Our target was a DUF6973 domain-containing protein from Bacillus, and the sequence we worked with may be only one domain of it. The binder was a nanobody, a single antibody domain that usually meets its target through three variable loops. Residues in both chains are numbered sequentially from the first one shown.

Target sequence: MNMAKAYYPSSTHNGKGDAFRHSYWNALMCKSIGCSNAKIVADNHERYNPGPQKEHDMDYYNNQKGRDMYQWRVHNGWSVSPQAMADNLRQDIRNGLLKYISYQYDSNGSLWWTNQ

Starting nanobody: EVQLQESGGGLVQAGGSLRLSCAASGRTFSTSAMGWFRQAPGKEREFVAEIILKNGRTYYADSVKGRFTISRDNAKNTVYLQMNSLKPEDTAVYYCAAFDYDYPLYLYWGQGTQVTVSS

A model of the two together, with the target as the first chain:
């Protein structure tokens, strides 16, 4: 089962599940190819994906947060196993450190912190 | 799971050309992009080129822009890297990569193919 779907089963497109997916993808890429290459790949994907600018802003932000979390764990000598990083990002989302788009009060959507 | 097999590497003189191929097999239907990285001895693996499968857009590292071209053949699940005007600095093991958003492991690697450019 997809980790984002398992952790955030009621999340929709641009929701907290997408925040997890984007940040986690970037953390895994940092582990595999280094964060400089991870940024290149992630930015390539965002630059030409269709969608509103607020969705791109959200995705750029969450992508960077995943890379930042990876680098912080390495700096502190903490595990960078896939599960340890997923657990860290779930906590980051609970603490409002990532962004998502809510349509609850605006049919065009608005940016929210993940603890809102 | 996606499996990738590179081919087309070899020895070539500076100024020459090579064409690398990467055949993808397995569960390729969810792959978002494919690309090439390279690793010279004693160096980190570096980005070379990428093609986004959804829209066909391509990206290149500055060091290869204008000399290398990435392309694909959707009918064969294959991507190509045409390498022209080769330089000794292009000597490396070239790895094909595939990106898949929907799995916990978003990046698959091939085994690599050696490219050696003699002066």
């Amino acid at each position: 089962m997809n980790m984002a779907k398992a952790y955030y089963p009621s999340s929709t497109h641009n929701g907290k599940g997408d925040a997890f997916r984007h940040s986690y993808w970037n953390a895994l890429m940092c582990k595999s190819i280094g964060c400089s290459n991870a940024k290149i790949v992630a930015d390539n994907h965002e630059r030409y994906n269709p969608g509103p600018q607020k969705e791109h802003d959200m995705d750029y932000y969450n992508n960077q947060k995943g890379r930042d979390m990876y680098q912080w764990r390495v700096h502190n000598g903490w595990s960078v196993s896939p599960q340890a990083m997923a657990d860290n990002l779930r906590q980051d989302i609970r603490n409002g450190l990532l962004k998502y788009i809510s349509y609850q009060y605006d049919s065009n959507g608005s940016l929210w912190w993940t603890n809102q | 799971e996606v499996q990738l097999q590179e081919s087309g590497g070899g020895l070539v003189q500076a100024g020459g050309s090579l064409r690398l191929s990467c055949a993808a097999s397995g569960r390729t239907f969810s792959t978002s992009a494919m690309g090439w990285f390279r690793q010279a001895p004693g160096k980190e693996r570096e980005f070379v080129a990428e093609i986004i499968l959804k829209n066909g857009r391509t990206y290149y590292a500055d060091s290869v822009k204008g000399r290398f071209t990435i392309s694909r053949d959707n009918a064969k699940n294959t991507v190509y890297l045409q390498m022209n005007s080769l330089k000794p600095e292009d000597t490396a093991v070239y790895y094909c990569a595939a990106f898949d958003y929907d799995y916990p492991l978003y990046l698959y690697w091939g085994q690599g193919t050696q490219v050696t450019v003699s002066s």

The site lay mostly on helices of the target. It offered greasy and aromatic side chains, among them Trp25, Leu28, Met29, Ile33, Ile40, Val41 and Tyr48, with polar neighbours such as Asn37, Asn44 and His45. Met1, in a loop, sat at the edge. The starting nanobody met this surface with its second and third variable loops and with part of its framework: Phe37, Arg45, Phe47 and Trp109 covered the region around Asn37, Ile33 and Ile40.

Everything here, structures and binding effects alike, was calculated; none of it was measured at the bench.

### Glu50Ile

The first mutant changed one residue of the starting design, in the second loop. Glu50 of the binder hydrogen-bonded to target Asn44. The replacement, isoleucine, is greasy and uncharged.

The mutant was predicted to bind more weakly, so the starting design stayed the best design so far. The model could not place the mutant reliably, so its new contacts are unknown. A likely reason is that isoleucine's side chain cannot form the hydrogen bond that glutamate gave to Asn44.

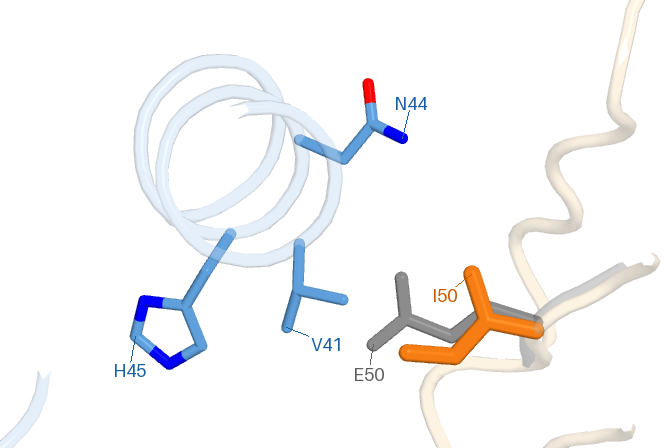
Glu50Ile near target Val41, Asn44 and His45, with the old side chain in gray, the new one in orange and the target's residues in blue. Throughout, dashed lines are the polar contacts of just the one model drawn; the text counts only contacts that most of the models share.

### Leu107Ala

Next came the third loop, where Leu107 of the binder rested against target Ile33. The replacement, alanine, kept the greasy character but cut the side chain to a stub.

This mutant came out ahead in the prediction and became the best design so far. Ala107 itself had no steady contact. Around it, Phe99 now lay against Trp25 and His45, and the backbone of Pro104 hydrogen-bonded to Trp25, while Tyr101 let go of Trp25 and His45 and Arg57 let go of Tyr48. Perhaps the smaller side chain let the loop settle differently, with Phe99 taking over the aromatic patch.

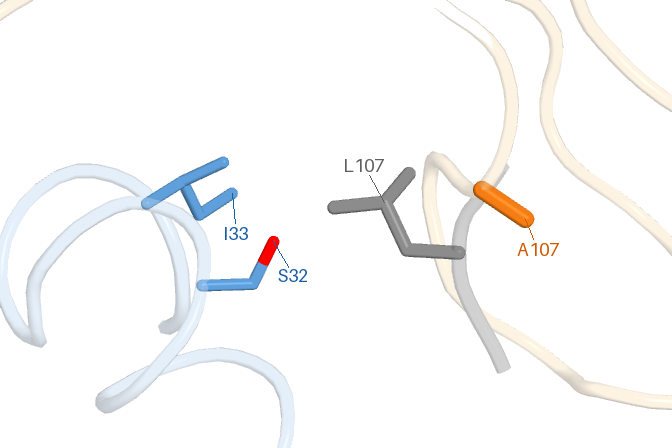
Leu107Ala beside target Ser32 and Ile33.

### Ile52Thr, Tyr59Arg, Phe99Leu and Tyr106Phe

Four replacements went in together. In the second loop, Ile52 packed against target His45 and Tyr48, and Tyr59 lay on Asn44 while its side chain hydrogen-bonded to that residue's backbone. In the third loop, Phe99 touched Trp25, Val41 and His45, and Tyr106 covered Val41.

By the score, the mutant was far inferior to the best design so far, which was kept. No trustworthy placement emerged, so the new contacts cannot be described. The set disturbed much of the greasy and aromatic contact at once, which may be why it failed, but no single replacement can be blamed.

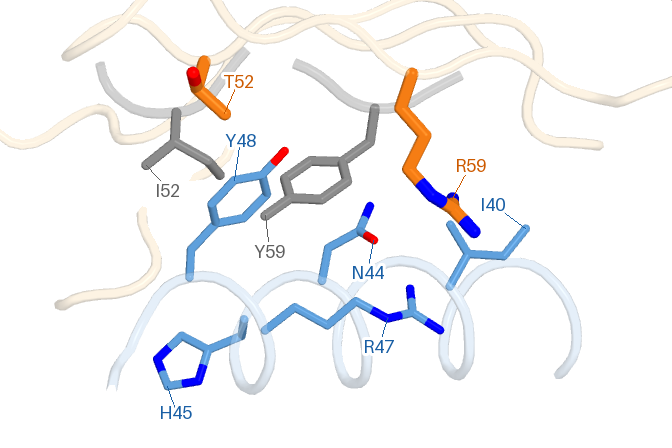
Tyr59Arg and Ile52Thr, with target Ile40, Asn44, His45, Arg47 and Tyr48.

### Arg57Ile

Arg57, in the second loop, only grazed target Tyr48. The replacement traded a long, positively charged side chain for a shorter, greasy one.

It was predicted to be tolerated, with binding about the same, and the best design so far did not change. Ile57 grazed Tyr48 just as lightly. The charge seemed to matter little here, which fits so slight a contact.

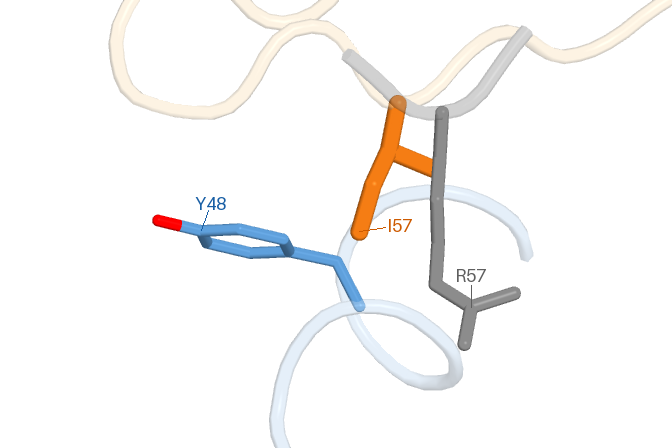
Arg57Ile beside target Tyr48.

### Glu50Asp, Ile52Leu, Asn55Arg and Pro104Ser

This mutant combined three replacements in the second loop with one in the third. Glu50 now hydrogen-bonded to both Asn44 and His45 of the target, Ile52 packed on His45 and Tyr48, and Asn55 brushed Tyr48. Pro104 lay against Met1 and Trp25, with its backbone hydrogen-bonded to Trp25.

The combination was predicted to be badly damaging, and the earlier design was retained. Again the model gave no dependable arrangement. Aspartate keeps glutamate's charge on a shorter side chain, so lost reach at position 50 may have contributed, but the other three changes cannot be separated from it.

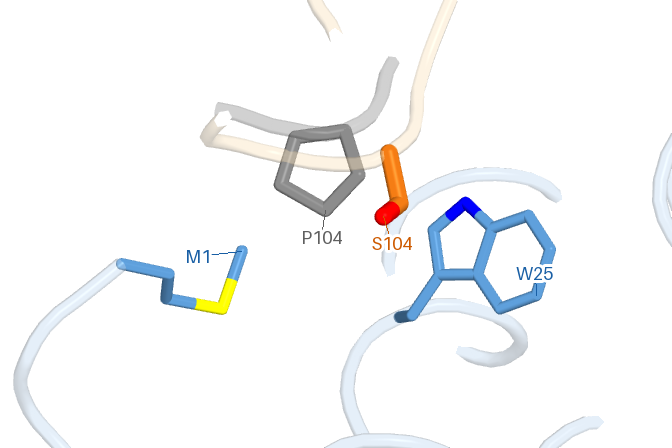
Pro104Ser laid onto the earlier design's pose, with target Met1 and Trp25.

### Tyr103Arg

Tyr103, in the third loop, packed on target Met1 and Leu28. The replacement put a charged, flexible arginine in place of the aromatic ring.

The two designs scored about level, and the best design so far remained in place. Arg103 merely skimmed Met1. Losing the ring's contacts cost little in the prediction, which suggests that this edge of the site was not demanding.

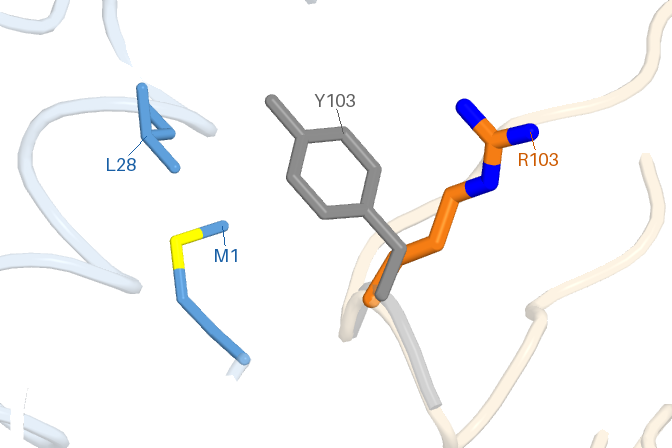
Tyr103Arg near target Met1 and Leu28.

### Leu105Ser

Two positions along the same loop, Leu105 packed on target Leu28 and Met29. Serine is smaller and polar.

The replacement was expected to hurt, and it was not carried forward. The mutant's pose was too uncertain to read. Serine offers much less greasy surface to Leu28 and Met29, and that is the likely reason.

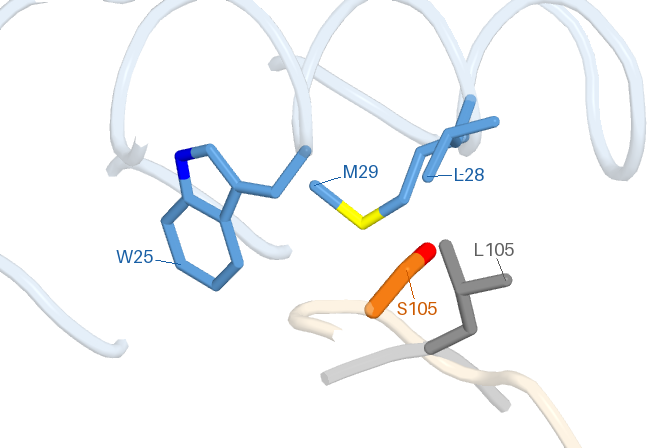
Leu105Ser with target Trp25, Leu28 and Met29.

### Asn55Gly

Back in the second loop, Asn55 barely reached target Tyr48. Glycine removed its side chain altogether.

This mutant was superior by the score and became the best design so far. Gly55 still just brushed Tyr48, but its neighbours gained: the backbone of Lys54 hydrogen-bonded to Tyr48, Arg57 packed on Tyr48, and the side chain of Tyr59 hydrogen-bonded to the backbone of Tyr48. Glycine is small and flexible, which may have let the loop come closer.

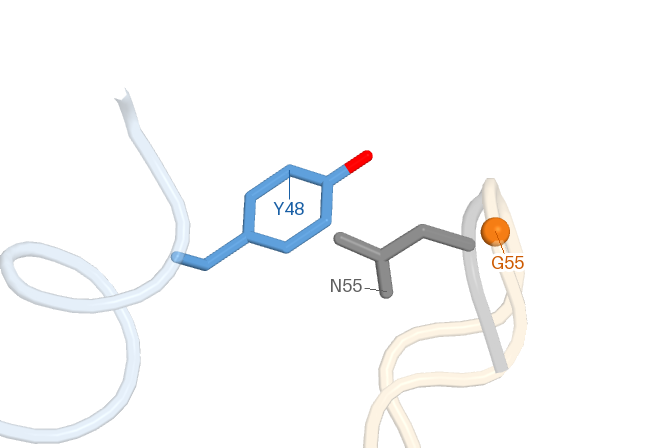
Asn55Gly beside target Tyr48.

### Gly55Tyr, Phe99Asp, Tyr103Ala and Tyr106Trp

Four replacements were again made together. Gly55 grazed target Tyr48, Phe99 packed on Trp25 and His45, Tyr103 on Met1, and Tyr106 on Val41.

The prediction put this mutant far behind, and the glycine design was kept. Its placement was not reliable enough to show new contacts. Putting a negative charge where Phe99 had met an aromatic patch is a plausible cause, though the other three replacements may have done as much harm.

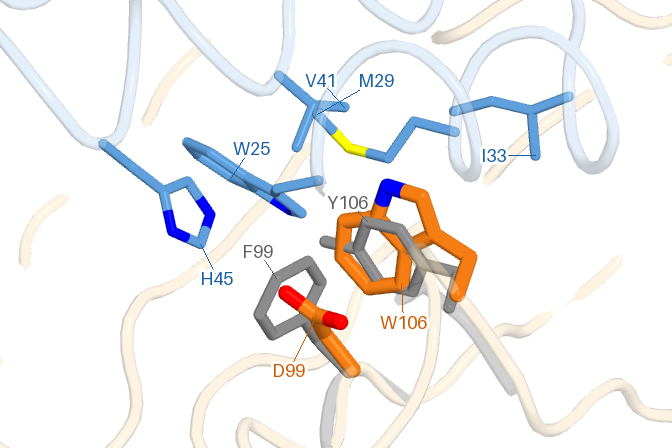
Phe99Asp and Tyr106Trp laid onto the earlier design's pose, with target Trp25, Met29, Ile33, Val41 and His45.

### Gly55Leu

Here position 55 was changed by itself. Gly55 lightly touched target Tyr48, and leucine brought in a bulky, greasy side chain.

The mutant was predicted to bind more weakly, so Gly55 stayed. Leu55 did pack on Tyr48, yet the hydrogen bonds from the backbone of Lys54 and the side chain of Tyr59 to Tyr48 both disappeared. The extra bulk probably disturbed its neighbours by more than its own contact repaid.

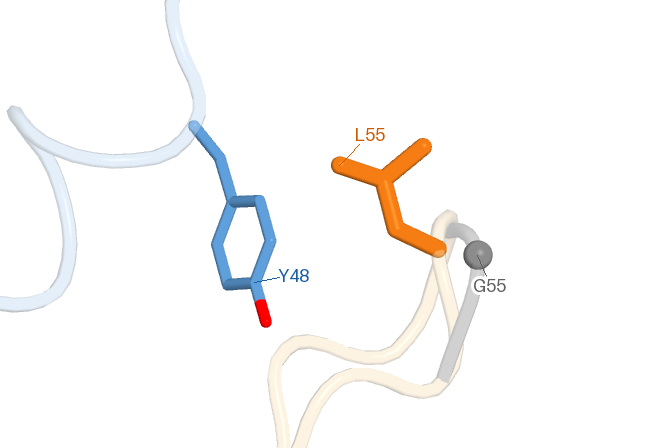
Gly55Leu beside target Tyr48.

### Ile52Glu

Ile52 packed on target His45 and Tyr48. The replacement exchanged its greasy side chain for a negatively charged one.

It was predicted to be severely damaging, and the best design so far was unchanged. The model found no pose to trust. A charged group is a poor substitute for greasy packing against Tyr48, which probably explains much of the loss.

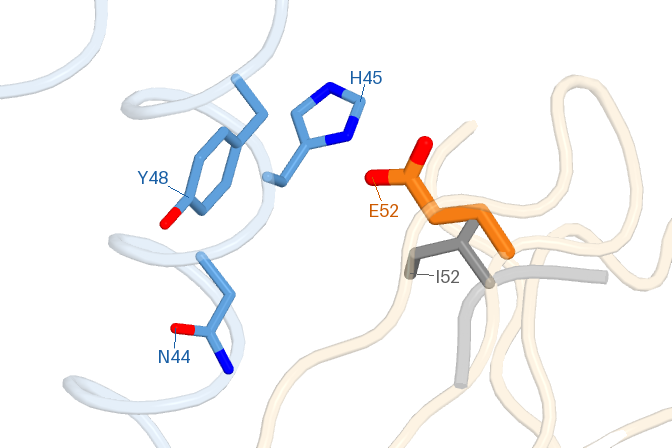
Ile52Glu with target Asn44, His45 and Tyr48.

### Arg57Ile, Tyr101Lys, Asp102Ser and Tyr103Arg

This mutant brought back two replacements already seen singly and added two more. Arg57 now packed on target Tyr48, Tyr101 had no steady contact, Asp102 shared a backbone-to-backbone hydrogen bond with Met1, and Tyr103 packed on Met1.

Together they were predicted to be advantageous, and this became the best design so far. Ile57 still packed on Tyr48, Ser102 kept the backbone bond, Lys101 remained free, and Arg103 only skimmed Met1. Glu50 lost its packing on Asn44. These contacts do not explain the gain. Arg57Ile and Tyr103Arg had each been roughly neutral in an earlier design, but that does not show which replacement helped here.

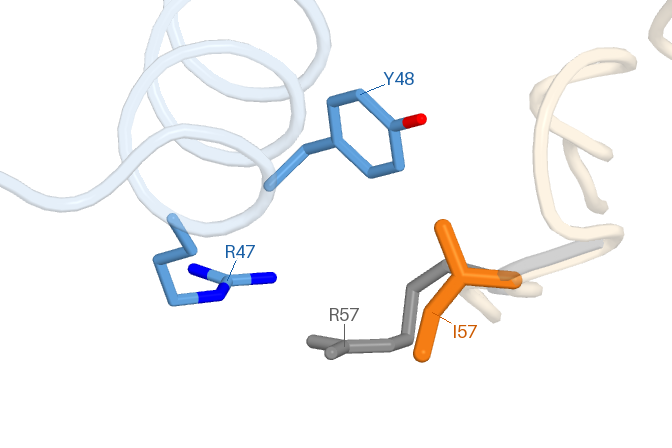
Arg57Ile near target Arg47 and Tyr48.

### Gly55Thr and Arg103Phe

Two replacements were paired. Gly55 had no steady contact in the current design, and Arg103 barely met target Met1.

The pair came out far behind in the prediction, and neither was kept. Thr55 made no steady contact and Phe103 still only grazed Met1. Phe99 gained Val41, but the backbone of Lys54 lost its hydrogen bond to Tyr48 and Leu105 lost Met29. A side chain at position 55 may again have upset Lys54, although the pairing leaves this unproven.

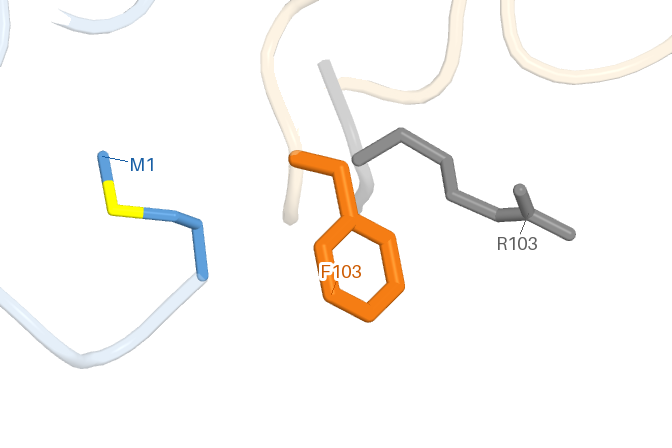
Arg103Phe beside target Met1.

### Thr58Pro

Thr58, in the second loop, had no steady contact with the target. Proline replaced it with a residue whose ring restricts the backbone.

The replacement was expected to help, and the mutant became the best design so far. Pro58 touched nothing steadily itself, but Tyr59 next door now packed on target Tyr48. A stiffer backbone may have favoured that position for Tyr59.

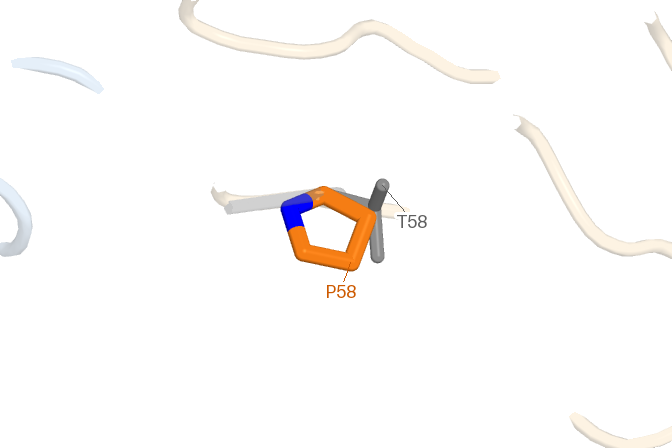
Thr58Pro, with no target residue close enough to be drawn.

### Gly56Asp and Arg103Ser

Gly56 lacked a steady contact, and Arg103 only brushed target Leu28. The replacements put a negative charge in the second loop and removed a positive one from the third.

This mutant was again superior by the score, and both changes were carried forward. Neither Asp56 nor Ser103 had a steady contact, so the interface does not explain the improvement, nor how the two shared it.

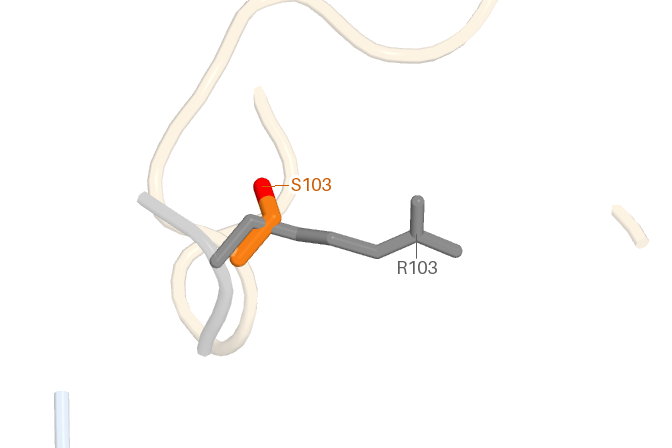
Arg103Ser, with no target residue close enough to be drawn.

### Ile52Met, Phe99Leu, Leu105Ile and Tyr106Met

The last mutant exchanged four side chains at once. Ile52 packed on target His45 and Tyr48, Phe99 on Trp25 and His45, Leu105 on Leu28 and Met29, and Tyr106 on Val41.

It was predicted to bind far more weakly, and all four were dropped. This time the contacts could be read. Met52 kept His45 and Tyr48 and added Asn44, while Leu99 moved to Val41. Met106 reached Trp25, Leu28 and Met29, and Ile105 was left with a backbone hydrogen bond to Ser32. Keeping the side chains greasy was evidently not enough; their shapes may matter too, but the four effects cannot be separated.

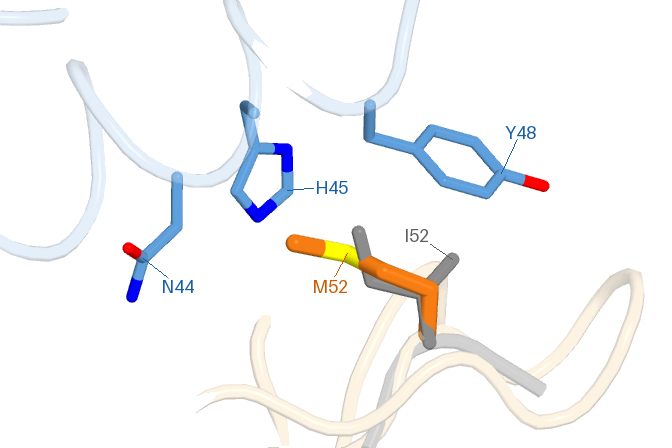
Ile52Met with target Asn44, His45 and Tyr48.

The overall best was therefore the design carrying Gly56Asp and Arg103Ser on top of the earlier gains, and it was predicted to be far better than the start.

Final nanobody: EVQLQESGGGLVQAGGSLRLSCAASGRTFSTSAMGWFRQAPGKEREFVAEIILKGDIPYYADSVKGRFTISRDNAKNTVYLQMNSLKPEDTAVYYCAAFDKSSPLYAYWGQGTQVTVSS

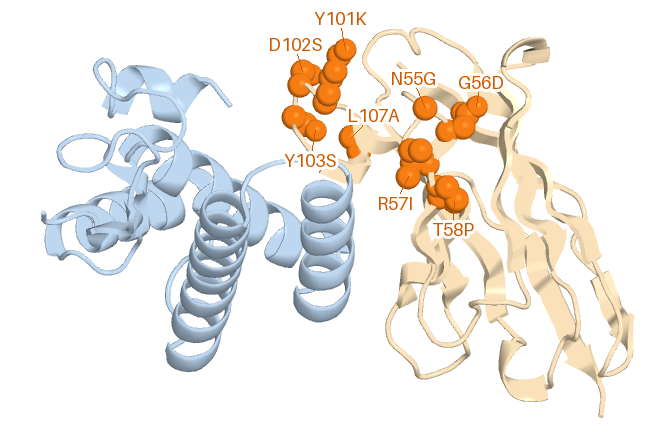
The whole final complex, with the target in pale blue, the binder in pale orange and the side chains that differ from the start as orange spheres.

### What this target wants from a binder

The predictions favored a second loop that holds Asn44, His45 and Tyr48. Position 50 wants an acidic side chain with glutamate's reach: isoleucine was worse, and aspartate failed only in company. Position 52 wants isoleucine. Glutamate alone was severely damaging, while threonine, leucine and methionine appeared only in failed combinations. Tyr59 both packs and hydrogen-bonds, and its one replacement, arginine, was never tested alone.

Position 55 is best left as glycine. It beat asparagine and leucine directly, and arginine, tyrosine and threonine all sat in losing groups. Proline at 58 helped without touching the target, and position 57 accepted arginine or isoleucine.

In the third loop, the predictions favored Phe99 against Trp25 and His45, Pro104 by Met1 and Trp25, Leu105 on Leu28 and Met29, and Tyr106 on Val41. Of these, only Leu105 was tested singly, where serine hurt; the evidence for the rest comes from combinations. Position 107 prefers small alanine to leucine. Position 103 is more forgiving, since tyrosine and arginine scored alike and serine was part of a gain.

Framework residues Phe37, Arg45, Phe47 and Trp109 supported the final interface throughout, but were never varied. The safest course is to keep them, to avoid charge or lost bulk where greasy side chains meet the helices, and to avoid bulk at position 55.